# Two helices against a bacterial peroxiredoxin, one edit at a time

The target is a thioredoxin-dependent peroxiredoxin from bacteria, and the binder is a 65-residue minibinder.

Target sequence: MTPETVRPPAVGTIAPDFTLQSTIGEPVTLSSFRGYTNVLVAFFPLAFSSTCTAELCDMGTEFDQFVGRGAKLLPVSVDSTYSLVEYKKKYNMPFEMLSDFKREASRAYGVLIEDRFYSNRAYFLVDKNGIVRWSHIEDNPGVKRGNRELLVAIDGLE

Starting binder sequence: DEEDELIEELVYYFEYILQEDDEEEDEDFERRLEHLEEIVDDPEAKELIELMLKIIEIRKERRQQ

The predicted pose of the binder on its target:
């Protein structure tokens, strides 16, 4: 049986919860940030691709600007934890990355590209109440957002 | 179960490579596979990586002819 198509969560709704393995060695649960911090959930297709690496390295270069705005950056892909740990090491990325190896979060957020079986590039800004306040899903996985646009969205949480 | 995830992941890579004969995607996968080959100990995983790298190499040679 094929699962039904899931639509991405609309702005103003509760972000679907997840618990995913992470590159830090501990599972991360999205709802654990409620009451504490805003979260930018950033789905990306596959580790080590040139587009994903450029995007994530840009975020890494400006990591202090995300932290300074009180936002937790959580990149998510379908790569295994093994591959993500090696990816983080190779490029010295300062943030955790989450492994959606079972595709459960990508499917719940409606961003899984079913015939390729990996996630589109997509961003969901979740506030301290667990509410999606801003989102963007690219038309295809080869398109990325610049940090300025992401930081502007985070500034809008004021 | 975690050992199975590595093999399963490599099978997904194989399927991605087979779906499209695309030079840019092949270069991305080649870079990934060369990195993984350096650090993976599992012989079955190494065999899959080498097979995929060979497919990419054959495609590269065809493009030059």
């Amino acid at each position: 049986m094929t699962p039904e198509t899931v639509r991405p969560p609309a702005v103003g709704t509760i972000a679907p919860d997840f618990t995913l393995q992470s590159t830090i060695g501990e599972p991360v649960t999205l709802s654990s940030f409620r009451g504490y911090t805003n979260v930018l959930v950033a789905f990306f297709p596959l580790a080590f691709s040139s587009t994903c690496t450029a995007e994530l390295c840009d975020m890494g270069t400006e990591f202090d600007q995300f932290v300074g705005r009180g936002a937790k950056l959580l990149p998510v892909s379908v790569d295994s934890t093994y591959s993500l740990v090696e990816y983080k090491k190779k490029y010295n990325m300062p943030f955790e990355m989450l492994s959606d190896f079972k595709r459960e979060a990508s499917r719940a957020y409606g961003v899984l590209i079913e015939d390729r079986f990996y996630s589109n590039r997509a961003y969901f800004l979740v506030d301290k109440n667990g509410i999606v306040r801003w989102s963007h899903i690219e038309d295809n996985p080869g398109v990325k957002r610049g940090n300025r646009e992401l930081l502007v969205a985070i500034d809008g949480l004021e | 179960d975690e050992e199975d995830e590595l093999i399963e992941e490599l099978v997904y890579y194989f399927e991605y490579i087979l779906q499209e004969d695309d030079e840019e995607e092949d270069e991305d996968f080649e870079r990934r596979l060369e990195h993984l080959e350096e650090i993976v100990d599992d012989p079955e995983a190494k065999e899959l990586i080498e097979l995929m790298l060979k497919i990419i190499e054959i495609r590269k040679e065809r493009r030059q002819q």

All structures here are computed models, and every change in binding is a prediction, not a measurement.

## 1. Arg32→Tyr

The first mutant changes Arg32, on the binder's second helix. In the template, which is the starting design, this arginine lies against Leu46 and Phe48 of the target, and its side chain hydrogen-bonds to the backbone of Ala47. Tyrosine keeps the bulk and adds an aromatic ring, but gives up the positive charge.

Under Arg32→Tyr, the predicted affinity of this binder moves downward, so the template stays as it was. The model doesn't settle on a trustworthy placement for the mutant, so its new contacts can't be read. A likely reason is that tyrosine can't replace what the long, charged arginine does beside Ala47.

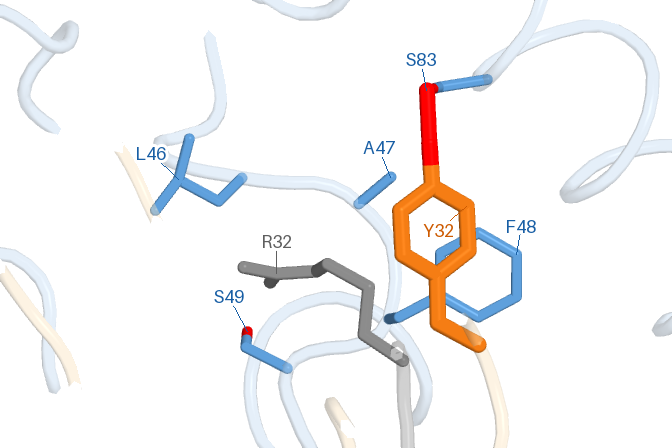
Arg32→Tyr in close-up, with the old side chain gray, the new one orange, and target residues Leu46, Ala47, Phe48, Ser49 and Ser83 blue. Each close-up shows one of several predicted models, with close polar atoms joined by dashes; the text counts only contacts that most of the models share.

## 2. Glu25→Leu

Glu25 is also on the second helix, where it forms a salt bridge with the target's Arg116. Leucine is similar in size, but it is greasy and uncharged.

With Glu25→Leu introduced, the predicted affinity of the binder for the target falls a long way. The template is kept. No reliable pose comes out for this mutant either, but the chemistry offers a simple inference: leucine can't pair with Arg116, which probably leaves that positive charge without its partner.

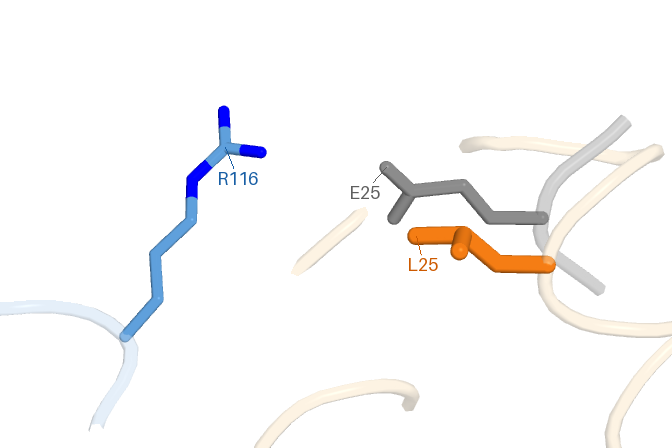
Glu25→Leu in close-up, with the target's Arg116.

## 3. Glu5→Asp

On the first helix, Glu5 rests against the target's Phe101. Aspartate carries the same negative charge on a side chain one carbon shorter, so this edit changes reach and little else.

With Glu5→Asp, binding is predicted to weaken sharply, and the template is unchanged. The mutant's interface is not modelled with any confidence. Perhaps the shorter side chain no longer covers Phe101 well, though a large loss from so small an edit is more than the contacts alone explain.

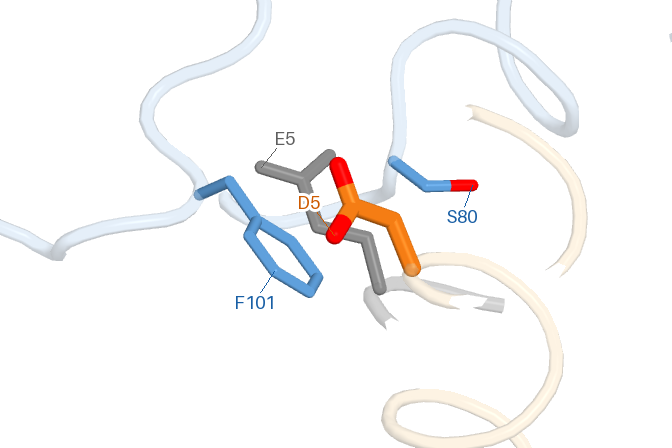
Glu5→Asp in close-up, with target residues Ser80 and Phe101.

## 4. Glu5→Arg

The same position now takes a long side chain of the opposite charge. The template still has Glu5 against Phe101, and arginine has ample length to reach that ring.

With Glu5→Arg in place, the target is engaged far worse than by the template, according to the prediction. The template carries on. Again the modelled pose is too uncertain to show where the new side chain goes. Since arginine isn't short of reach, the reversed charge is the more likely problem here.

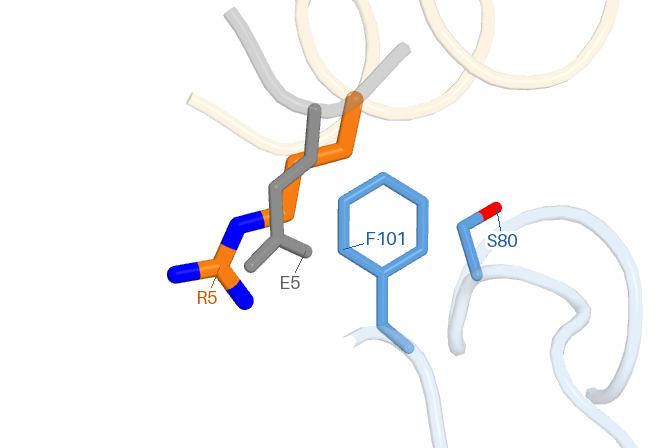
Glu5→Arg in close-up, with target residues Ser80 and Phe101.

## 5. Glu9→Lys

Glu9, one turn further along the first helix, is busy. Its side chain hydrogen-bonds to the backbone of the target's Ser80 and to the side chains of Ser80 and Ser83, and it also lies against Ser80 and Phe101. One feature looks unfavorable: the target's Asp79, also negative, is close by. Lysine would swap that like charge for an opposite one.

Glu9→Lys is likely a setback, and a large one by the prediction, so the template remains. There is no dependable model of the mutant's contacts. One inference is that the hydrogen bonds to the two serines matter more than the repulsion from Asp79, and that lysine doesn't reproduce them.

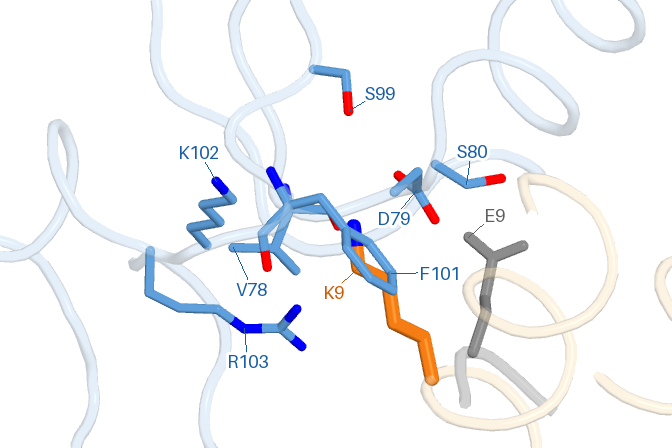
Glu9→Lys in close-up, the mutant laid onto the template's pose, with target residues including Asp79, Ser80 and Phe101.

## 6. Arg32→Val

This mutant returns to Arg32, which still touches Leu46 and Phe48 and hydrogen-bonds to the backbone of Ala47. Valine is small and greasy, which might suit the two hydrophobic neighbors but leaves nothing polar for Ala47.

Under Arg32→Val, the predicted affinity moves downward, and the template holds its place. The new interface isn't resolved well enough to describe. Tyrosine and valine differ greatly in size and shape, but both lack arginine's charge and reach, so that shared loss is the likelier reason.

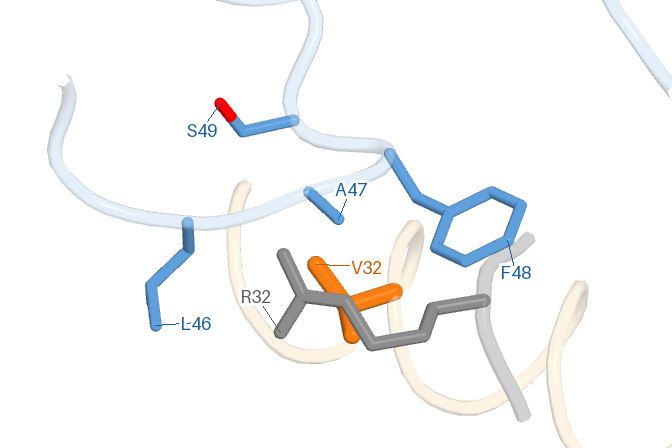
Arg32→Val in close-up, with target residues Leu46, Ala47, Phe48 and Ser49.

## 7. Asp28→Glu

Asp28, on the second helix, sits against the target's Ser49 and hydrogen-bonds to both the backbone and the side chain of Ser50. Glutamate keeps the charge and adds one carbon of length.

With Asp28→Glu introduced, the binder's predicted affinity for the target falls, so the template is retained. The model gives no clear view of the longer side chain. With the charge unchanged, the extra length is the natural suspect: it may not fit where aspartate does.

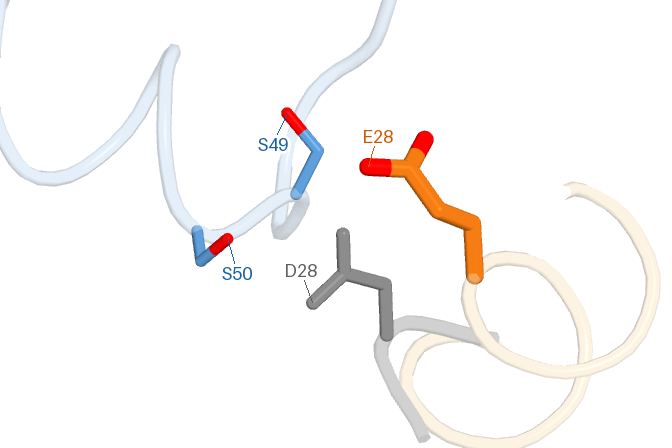
Asp28→Glu in close-up, with target residues Ser49 and Ser50.

## 8. Asp28→Tyr

Here the same aspartate, with its contacts to Ser49 and Ser50, gives way to a large aromatic residue. Tyrosine has a hydroxyl group that can hydrogen-bond, but it is far bulkier and carries no charge.

With Asp28→Tyr, binding is predicted to weaken by a large margin. The template doesn't change. Its pose is too doubtful to name any new contact. Bulk is probably part of the trouble, since even one added carbon is predicted to cost something here.

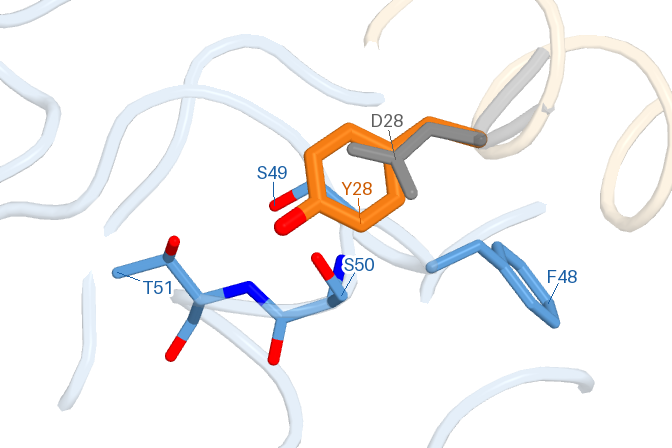
Asp28→Tyr in close-up, the mutant laid onto the template's pose, with target residues Phe48, Ser49, Ser50 and Thr51.

## 9. Glu5→Met

Glu5 changes once more, this time to methionine, which is about as long as glutamate but uncharged and greasy. On paper, that is a reasonable partner for the aromatic ring of Phe101.

With Glu5→Met in place, the target is predicted to be engaged far worse than by the template, which therefore stands. No steady pose is found. Taken with aspartate and arginine at this position, the result suggests that glutamate's length and its negative charge are both needed, although the listed contacts show no partner for the charge.

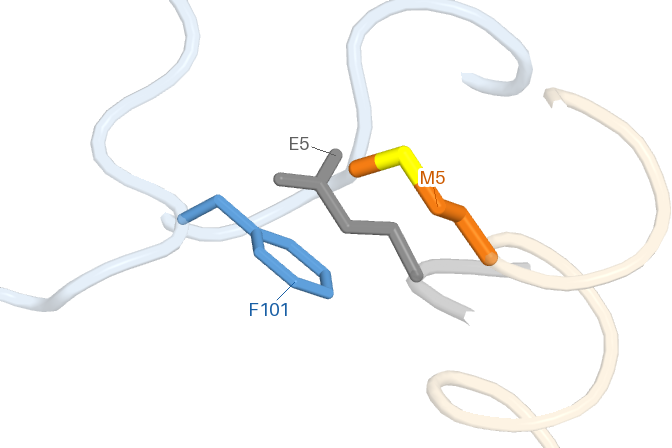
Glu5→Met in close-up, with the target's Phe101.

## 10. Glu9→Ser

Glu9 is edited again, with its hydrogen bonds to Ser80 and Ser83 and its contact with Phe101 at stake. Serine is polar but much shorter, and it removes the negative charge near Asp79.

Glu9→Ser is likely a setback, again a large one in the prediction. The template is still the starting design. The mutant's own contacts can't be modelled with confidence, but serine is probably too short to make the bonds that glutamate makes.

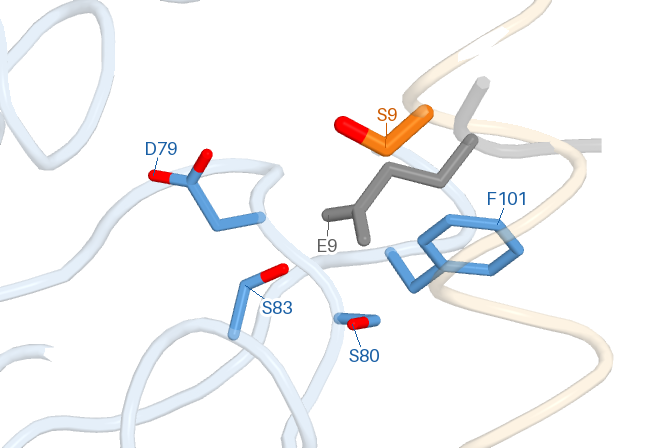
Glu9→Ser in close-up, the mutant laid onto the template's pose, with target residues Asp79, Ser80, Ser83 and Phe101.

## 11. His35→Thr

His35, on the second helix, lies against the target's Phe48 and Lys90. Threonine is smaller, has no ring, and keeps a polar hydroxyl beside a methyl group.

Under His35→Thr, the predicted affinity moves upward, and this mutant becomes the new template. Thr35 still touches Phe48 and Lys90. Elsewhere, Tyr13 now meets Leu46, Arg31 hydrogen-bonds to the backbone of Phe48, and Arg32 forms a salt bridge with Asp79. In exchange, Glu9 leaves Phe101, Tyr12 leaves Arg103 and Tyr16 leaves Leu46. The smaller side chain may let the second helix settle into a better position.

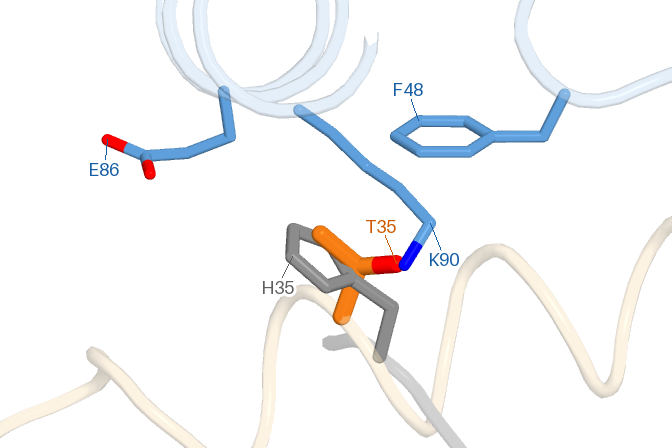
His35→Thr in close-up, with target residues Phe48, Glu86 and Lys90.

## 12. Val40→Leu

Val40 sits in the loop after the second helix and rests on the target's Tyr82. Leucine is just as greasy and one carbon larger.

With Val40→Leu introduced, predicted affinity falls heavily, and the His35→Thr design remains the template. Leu40 still meets Tyr82, while Phe29 and Arg32 gain contact with Leu46. The losses are Tyr13 on Leu46, Arg31's hydrogen bond to the backbone of Phe48, and Arg32's salt bridge with Asp79. The larger side chain may push the binder slightly out of place, since its own contact survives.

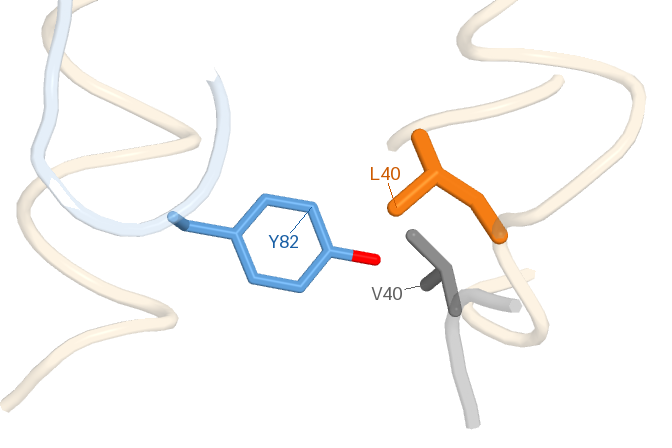
Val40→Leu in close-up, with the target's Tyr82.

## 13. Ile39→Val

Next to it, at the end of the second helix, Ile39 lies against the target's Tyr82 and Glu86. Valine has the same branched, greasy character with one carbon fewer.

With Ile39→Val, binding is predicted to improve, and the edit is carried forward alongside His35→Thr. Val39 keeps its contact with Glu86 but no longer reaches Tyr82. The contacts therefore don't explain the gain; a slightly looser fit at a crowded spot is one possibility.

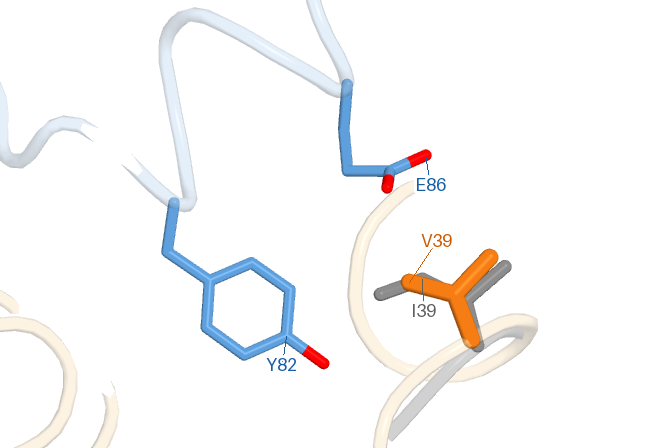
Ile39→Val in close-up, with target residues Tyr82 and Glu86.

## 14. Glu3→His

Glu3 is near the start of the first helix and makes no steady contact with the target. Histidine replaces its negative charge with a ring that is mostly neutral.

With Glu3→His in place, the target is predicted to be engaged about as well as by the template, which is kept. His3 makes no steady contact either. Other contacts shift: Glu9 gains Ser80 and Phe101 and Tyr12 hydrogen-bonds to the backbone of Arg116, while Tyr13 loses Leu46 and the salt bridges from Glu25 to Arg116 and Arg32 to Asp79 disappear. A side chain away from the interface would be expected to matter little.

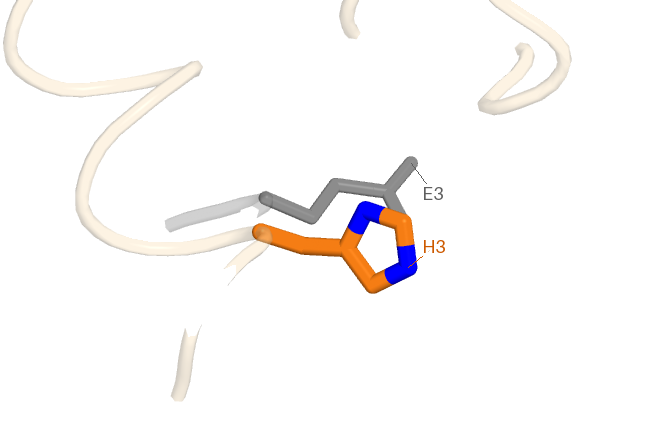
Glu3→His in close-up, with no target residue close enough to be drawn.

## 15. Asp28→Gly

In the current template, Asp28 still lies against Ser49, though its hydrogen bonds to Ser50 are no longer seen. Glycine removes the side chain altogether.

Asp28→Gly is likely a setback, so the template stays. Gly28 has only a marginal contact with Phe48. Glu9 gains Ser80 and Phe101, and Tyr12 gains a hydrogen bond to the backbone of Arg116, but Tyr13 loses Leu46 and Arg32 loses its hydrogen bond to Ser83. Glycine also makes helices more flexible, which may add to the cost of the missing side chain.

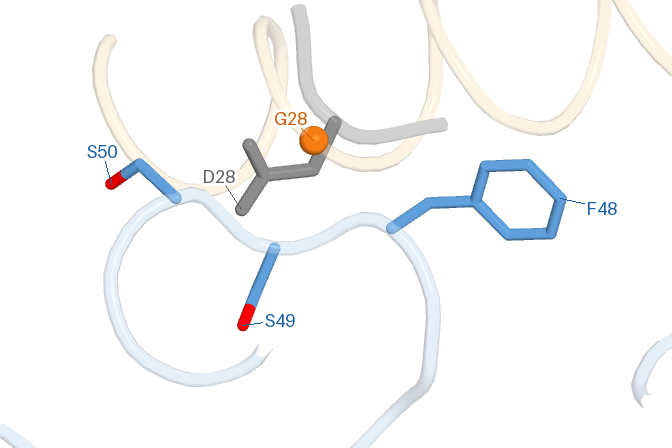
Asp28→Gly in close-up, with target residues Phe48, Ser49 and Ser50.

## 16. Tyr12→Met

Tyr12, on the first helix, lies against the target's Phe117. Methionine swaps the aromatic ring for a flexible, greasy chain.

Under Tyr12→Met, the predicted affinity hardly moves, and the template is retained. Met12 still covers Phe117, while Glu3 picks up Tyr82 and Glu9 picks up Ser80. Both side chains are large and largely hydrophobic, which is probably enough at this position.

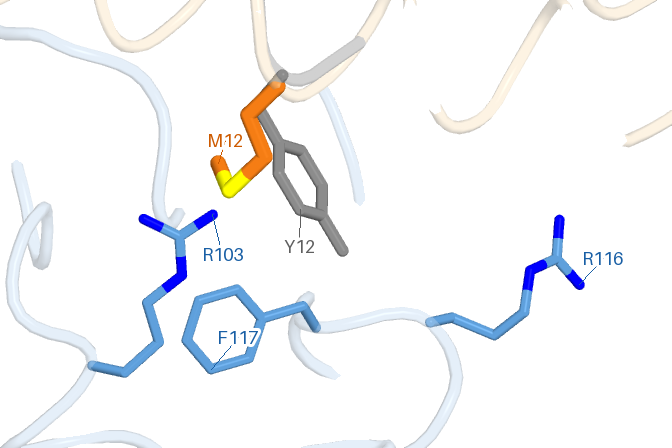
Tyr12→Met in close-up, with target residues Arg103, Arg116 and Phe117.

## 17. Glu2→Met

Glu2, at the start of the first helix, only grazes the target's Thr81 and Tyr82. Methionine offers a greasy surface to that tyrosine.

With Glu2→Met introduced, the predicted affinity of the binder for the target holds steady, so the template is unchanged. Met2 does make a firmer contact with Tyr82. Glu9 also gains Ser80 and Phe101, and Tyr12 the backbone of Arg116, but Tyr13 loses Leu46 and the salt bridges to Arg116 and Asp79 are gone. The local gain may simply be offset by those losses.

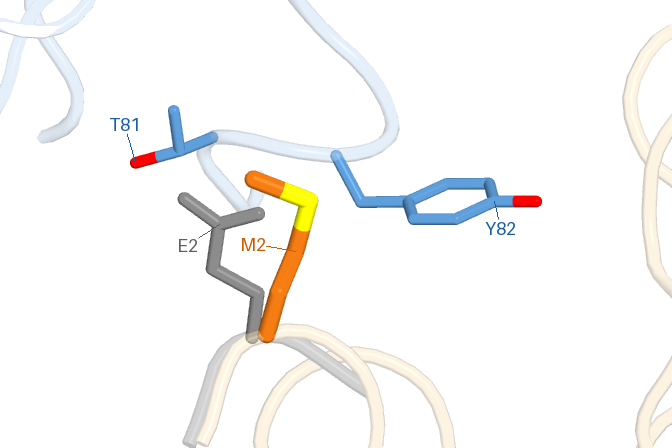
Glu2→Met in close-up, with target residues Thr81 and Tyr82.

## The best design

The best design overall is the Ile39→Val mutant, which carries two edits relative to the start, His35→Thr/Ile39→Val. It is predicted to bind far better than the starting design.

Final binder sequence: DEEDELIEELVYYFEYILQEDDEEEDEDFERRLETLEEVVDDPEAKELIELMLKIIEIRKERRQQ

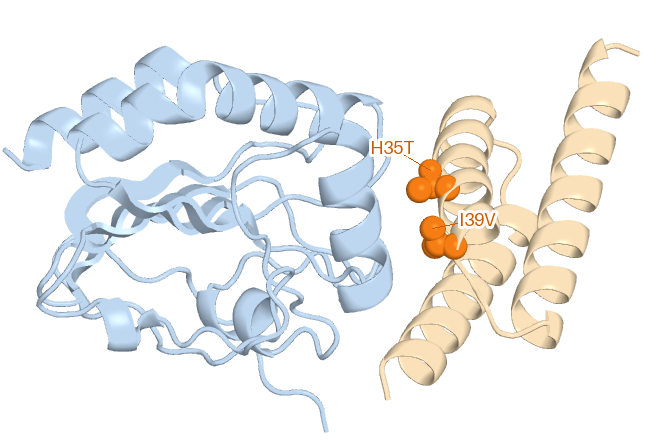
The whole final complex, target pale blue and binder pale orange, with the side chains that differ from the start, Thr35 and Val39, as orange spheres.

## What this target wants from a binder

The predictions favor a first helix that keeps glutamate at positions 5 and 9. Every replacement tried there is predicted to cost a great deal. Glu5 seems to need both its length and its charge against Phe101, and Glu9 needs to reach Ser80 and Ser83, even with Asp79 nearby. Position 12 is more tolerant: a large, mostly hydrophobic side chain over Phe117 appears to be enough. Positions 2 and 3 accept change without a predicted gain.

On the second helix, an acid at position 25 suits the positive charge of Arg116, and a greasy residue there is best avoided. Position 28 favors aspartate, since longer, bulkier and absent side chains all do worse. Position 32 favors arginine, which reaches the backbone of Ala47 and, in the final model, also pairs with Asp79.

Where this helix ends, the predictions favor compact side chains: threonine at 35, near Phe48 and Lys90, and valine at 39 and 40, near Glu86 and Tyr82. A single extra carbon at position 40 is predicted to be very costly, so filling space there is a risk. Leu6, Tyr13, Tyr16, Arg31 and Leu36 also touch the target in the final model, but none of them was varied, so their importance remains open.